Target, a bacterial YlxP-like protein: MPVGLIEITMRLFGVKSLKEKRSLVRPILAKLRHDFNCAVIESDAQDSHDVFVLSAVTINTSSIEMGITLDNIFKTVEHESSLPCDVTRREIFS

Starting nanobody (both chains numbered sequentially): QVQLVESGGGLVQPGGSLRLSCAASGSDFRVNLMGWYRQAPGEQRESVASMFRNGSTYYADSVKGRFTISRDNAKNTVALQMNSLKPEDTAVYYCHAFIKLRGRGYDYWGQGTQVTVSS

All structures and binding effects described here were predicted by computation, and none was measured in a laboratory.

## Variant 1: S56R

S56R, in CDR2, left predicted affinity essentially unchanged. Binder Ser56 had hydrogen-bonded to the backbone of target Cys85, whereas arginine formed a salt bridge with target Glu78 and lay against Asp86. Nearby, binder Asn54 lost its backbone-mediated hydrogen bonds, so gains and losses may have cancelled. The starting design remained the parent sequence.

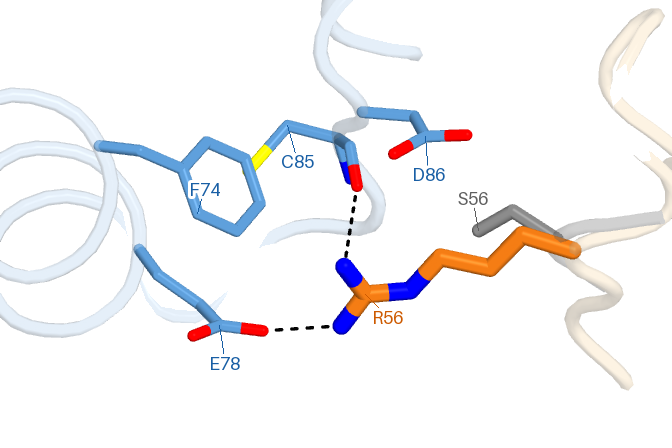
S56R, with the old side chain in gray, the new in orange, and target Phe74, Glu78, Cys85 and Asp86 in blue. In every panel, a dashed line is a polar contact in that particular model; some don't hold up in repeat predictions, and the text doesn't count them.

## Variant 2: F52Y, S56V

With F52Y and S56V in CDR2, predicted affinity fell sharply. Binder Phe52 had covered target strand residues Thr9 to Arg11, along with Pro84 to Asp86. The variant could not be placed reliably, so an ill-fitting tyrosine hydroxyl and the loss of serine's hydrogen bond were only possible explanations.

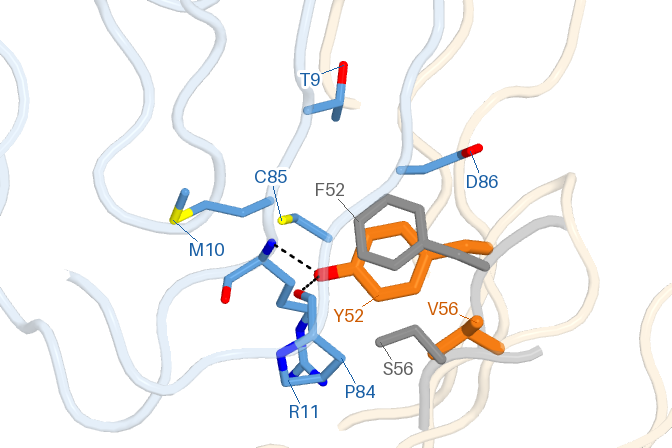
F52Y and S56V, with target Thr9, Arg11, Cys85 and Asp86.

## Variant 3: F52W, N54R, Y58F

The CDR2 mutations F52W, N54R and Y58F were predicted to impair binding severely. In the parent sequence, Asn54 hydrogen-bonded to target Cys85 and Asp86, and Tyr58 rested on target Phe13. No dependable complex emerged, and the loss could not be assigned to one mutation.

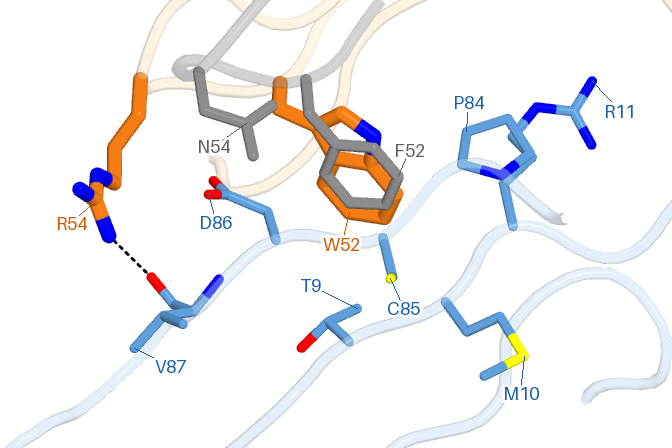
F52W and N54R, with target Thr9 to Arg11 and Pro84 to Val87.

## Variant 4: N32H, R104Q

Combining N32H in CDR1 with R104Q in CDR3 lowered predicted affinity. Histidine met target Thr88 as asparagine had, and glutamine, like arginine, only grazed target Asp44. The contacts did not explain the decline.

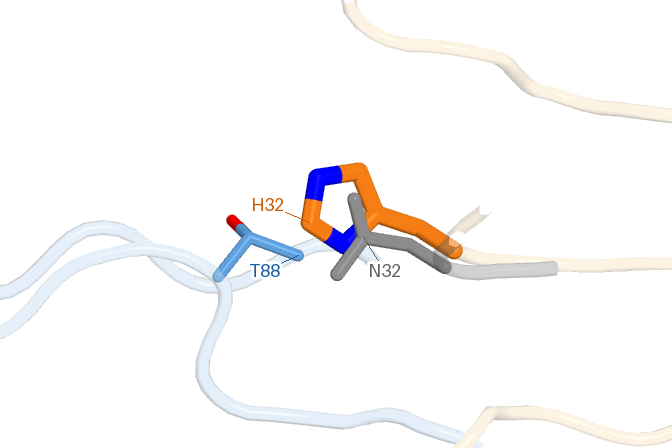
N32H beside target Thr88.

## Variant 5: F98Y

After F98Y in CDR3, predicted affinity was far lower. Binder Phe98 had sat on a largely nonpolar patch formed by target Thr9, Ala45, Val51 and Val53. The variant's binding position was uncertain, but only a hydroxyl had been added, suggesting that the patch lacked either room or a hydrogen-bond partner for it.

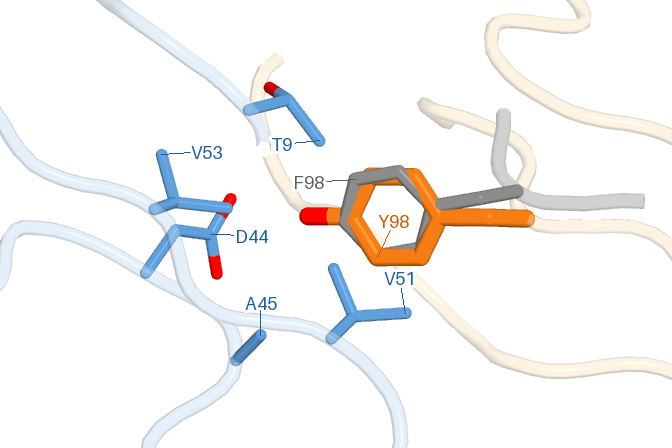
F98Y, with target Thr9, Ala45, Val51 and Val53.

## Variant 6: N32S, F52M, R104G

N32S, F52M and R104G, one in each CDR, together reduced predicted affinity. Serine only brushed target Thr88 and Thr9, while glycine stayed peripheral. Methionine reached target Thr9, Cys85 and Asp86 but gave up Met10, Arg11 and Pro84, and binder Phe98 lost target Thr9. A flexible chain may have covered this surface less well than a ring, although F52M was not tested alone.

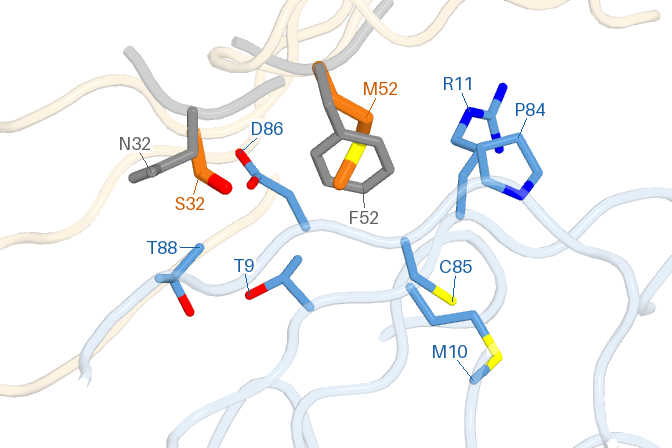
F52M and N32S, with target Thr9, Arg11, Pro84 and Thr88.

## Variant 7: D107E

D107E in CDR3 raised predicted affinity. Glutamate kept the hydrogen bond to target Ser48 and remained near the like-charged Asp50, but also reached Val51. Binder Ser47 gained contact with target Phe13. The extra methylene probably improved nonpolar packing without sacrificing the polar interaction. This variant became the parent sequence.

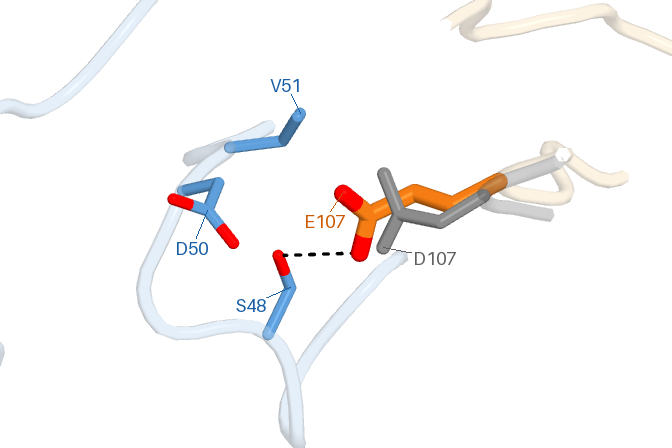
D107E, with target Ser48, Asp50 and Val51.

## Variant 8: L33I, F52W, F98R

L33I, F52W and F98R, spread across the CDRs, brought a steep fall in predicted affinity. Binder Leu33 had lain against target Arg11, but no trustworthy model showed the new contacts. Placing a charge on the nonpolar patch beneath binder Phe98 was a plausible cause, though not an isolated one.

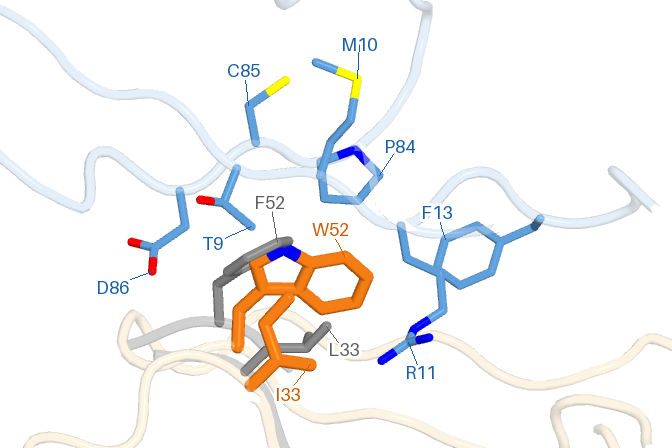
F52W and L33I, with target Thr9, Arg11, Phe13 and Cys85.

## Variant 9: L33S

L33S in CDR1 was predicted to impair binding greatly. Serine scarcely reached target Arg11, where leucine had rested. Binder Ser47 also lost its hydrogen bond to that arginine, and binder Phe52 lost target Thr9. New hydrogen bonds from binder Arg30 and Asn32 did not compensate, suggesting that nonpolar bulk at position 33 helped hold target Arg11 in place.

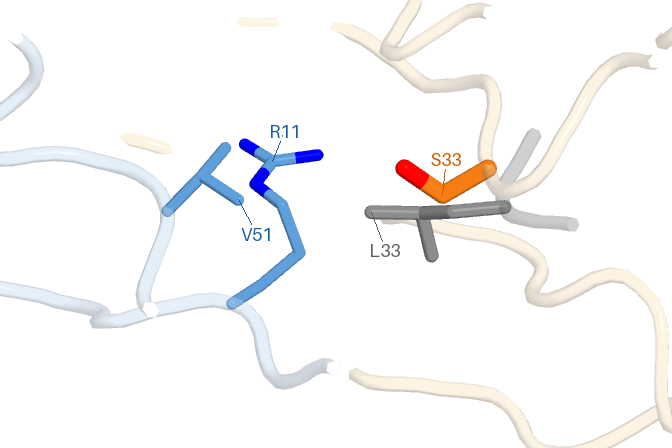
L33S, with target Arg11 and Val51.

## Variant 10: K100L

With K100L in CDR3, predicted affinity fell. Lysine's salt bridge to target Glu7 gave way to leucine contacts with target Glu7, Asp44, Val53 and Thr88, while binder Leu33 and Tyr37 lost their packing against target Arg11. This partly acidic site appeared to favor a complementary charge over broader contact.

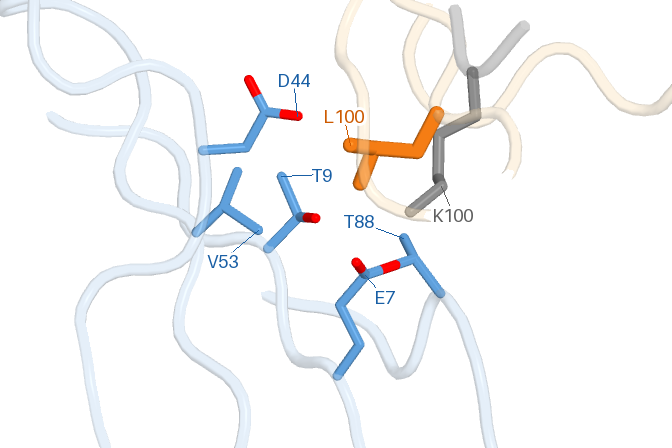
K100L, with target Glu7, Asp44, Val53 and Thr88.

## Variant 11: N32D

N32D in CDR1 was predicted to improve binding. Aspartate kept the contact with target Thr88, and binder Arg30 gained a hydrogen bond to that residue's backbone. The new bond may have helped, but the aspartate also sat near the like charge of target Glu7, so the contacts explained the gain only partly. N32D joined D107E in the parent sequence.

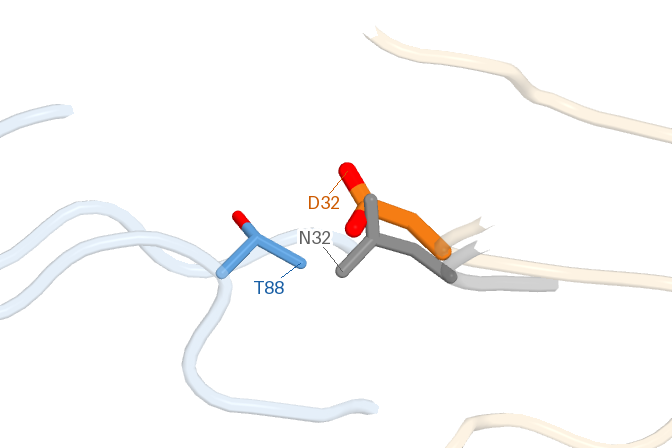
N32D beside target Thr88.

## Variant 12: N54R, S56R

When N54R and S56R were paired in CDR2, predicted affinity rose. Binder Arg54 replaced asparagine's hydrogen bonds with a salt bridge to target Asp86 and touched Val87. Binder Arg56 bridged to target Glu78 while preserving the backbone bond to Cys85. Elsewhere, binder Arg30 paired with target Glu7, though binder Phe52 lost some contact.

Matching the target's acidic side chains probably helped. S56R alone had been neutral in an earlier background, so the gain could have come from N54R or from the combination. Both were carried forward.

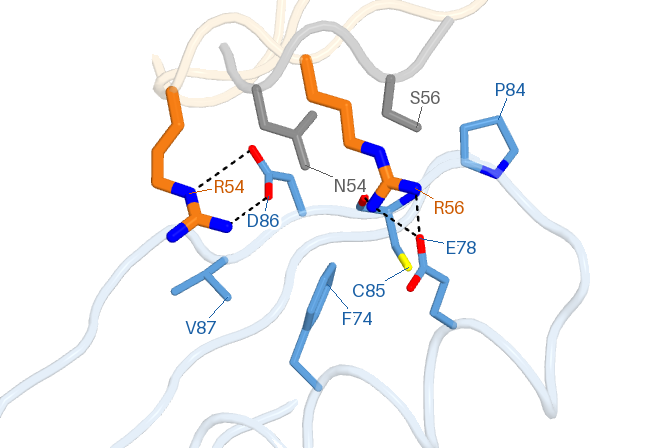
N54R and S56R, with target Glu78, Cys85, Asp86 and Val87.

## Variant 13: Y58K, G105A

Y58K in CDR2 and G105A in CDR3 gave much lower predicted affinity. Lysine kept tyrosine's contact with target Pro84 but lost Phe13, and alanine lost glycine's backbone hydrogen bond to target Asp44. Binder Tyr37 also exchanged its bonds to target Arg11 and Asp50 for one to the Leu12 backbone. Either the ring or glycine's backbone freedom may have mattered.

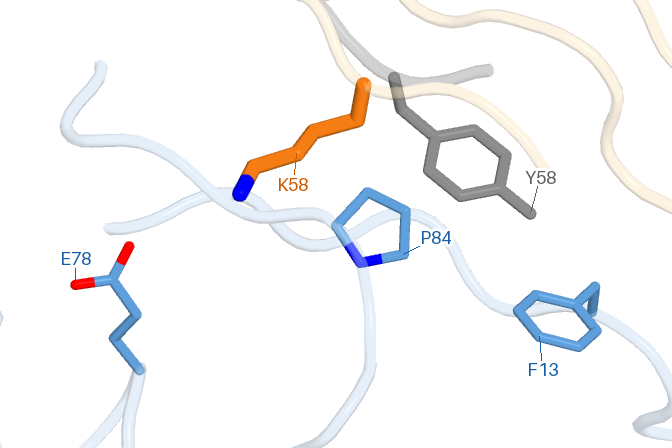
Y58K, with target Phe13, Glu78 and Pro84.

## Variant 14: L33F, Y58F

L33F in CDR1 with Y58F in CDR2 made little difference to predicted affinity. Binder Phe33 extended beyond target Arg11 to Thr9 and Val51, whereas binder Phe58 kept target Pro84 but lost Phe13. Hydrogen bonds around target Arg11 and Asp50 also changed, with losses that may have offset the wider packing. The parent sequence was retained.

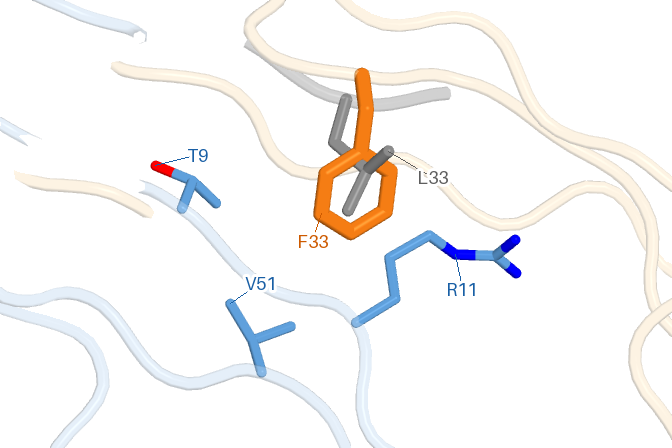
L33F, with target Thr9, Arg11 and Val51.

## Variant 15: F52L, Y58R, R104Q

With F52L and Y58R in CDR2 and R104Q in CDR3, predicted affinity dropped steeply. The mutations removed rings that had covered target Thr9, Phe13 and Pro84 to Asp86. Losing that aromatic surface was a reasonable explanation, but there was no reliable arrangement of the complex to check it against.

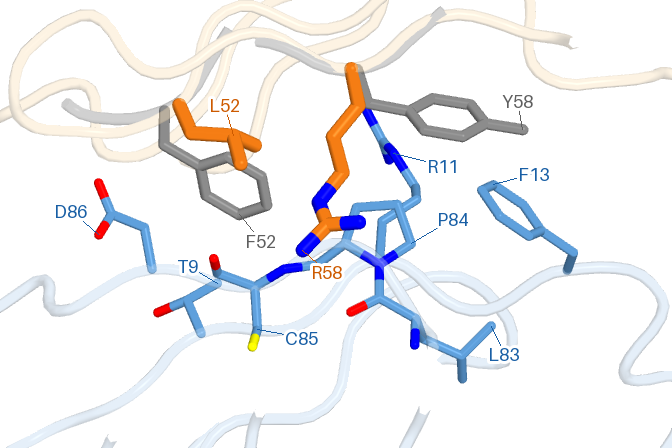
F52L and Y58R laid onto the parent's pose, with target Thr9, Phe13, Pro84 and Asp86.

## Variant 16: R54N, R56K, Y58D

R54N, R56K and Y58D, all in CDR2, were predicted to impair binding. Asparagine made a hydrogen bond to target Asp86 in place of the salt bridge. Lysine still engaged target Glu78 and Cys85 but lost Asp86, and aspartate kept contact with target Phe13 and Pro84. Binder Arg30 and Lys100 lost salt bridges to target Glu7 and Asp44, respectively. A less positive loop may have suited this acidic region less well.

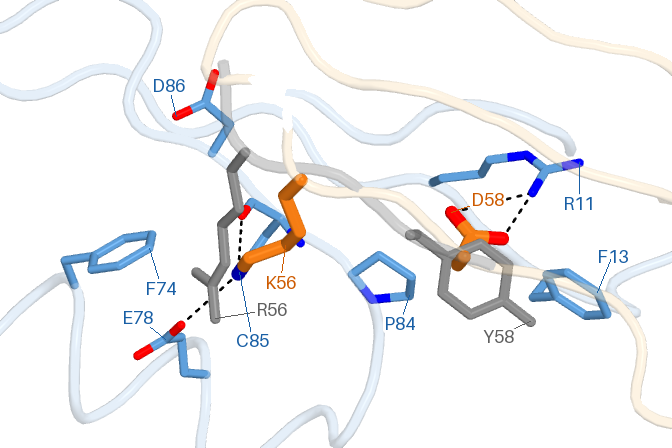
R56K and Y58D, with target Phe13, Glu78, Pro84 and Cys85.

## Variant 17: L33F, F52W, Y58F

With L33F in CDR1 and F52W and Y58F in CDR2, predicted affinity was higher. Binder Phe33 and Phe58 made the same contacts as in variant 14. Binder Trp52 kept phenylalanine's contacts and added target Met10 and Arg11. In the binder framework, Arg45 gained a salt bridge to target Asp50, and Tyr37 shifted its hydrogen bonding to the backbone of target Leu12.

Only F52W separated this variant from variant 14, so tryptophan supplied the gain in this background, probably by spanning more of the target's strands. Its presence in variants 3 and 8 suggested that any benefit depended on the accompanying residues. All three mutations were kept.

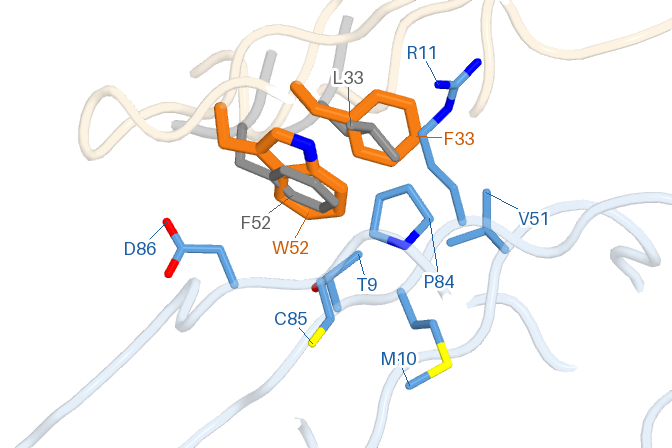
F52W and L33F, with target Thr9 to Arg11, Val51 and Pro84 to Asp86.

## What the predictions favored

Variant 17 was the best overall, carrying N32D, L33F, F52W, N54R, S56R, Y58F and D107E. Its interface was modelled with confidence, and its predicted affinity was far higher than at the start.

Final sequence: QVQLVESGGGLVQPGGSLRLSCAASGSDFRVDFMGWYRQAPGEQRESVASMWRRGRTFYADSVKGRFTISRDNAKNTVALQMNSLKPEDTAVYYCHAFIKLRGRGYEYWGQGTQVTVSS

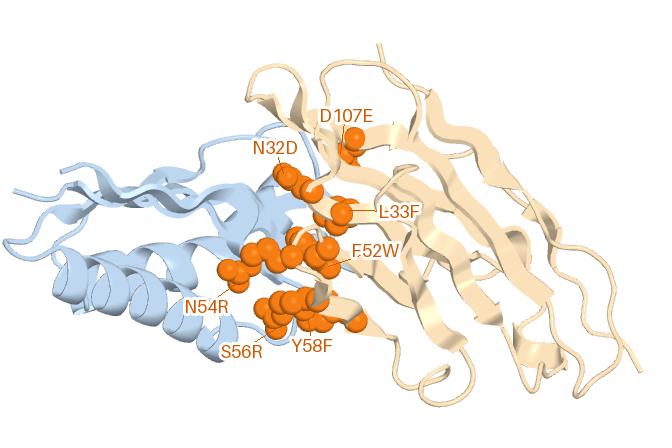
The final complex, with the target in pale blue, the binder in pale orange and the mutated side chains as orange spheres.

The predictions favored large nonpolar side chains over the target's strands: leucine or phenylalanine at binder position 33 against target Arg11, phenylalanine at 98 over target Ala45, Val51 and Val53, and a ring at 52, best as tryptophan alongside binder Phe33 and Phe58.

Around this core, they favored positive charges facing the target's acids, with binder Arg54, Arg56 and Lys100 meeting target Asp86, Glu78 and Glu7, respectively. Binder Asp32 and Glu107 were also preferred, despite nearby like charges.

The clearest things to avoid in the binder were tyrosine at 98, a small polar residue at 33 and trading the charge at 100 for leucine. Nonaromatic residues at 52 or 58, tyrosine at 52 and alanine at 105 also accompanied lower predicted affinity, but were tested only alongside other mutations.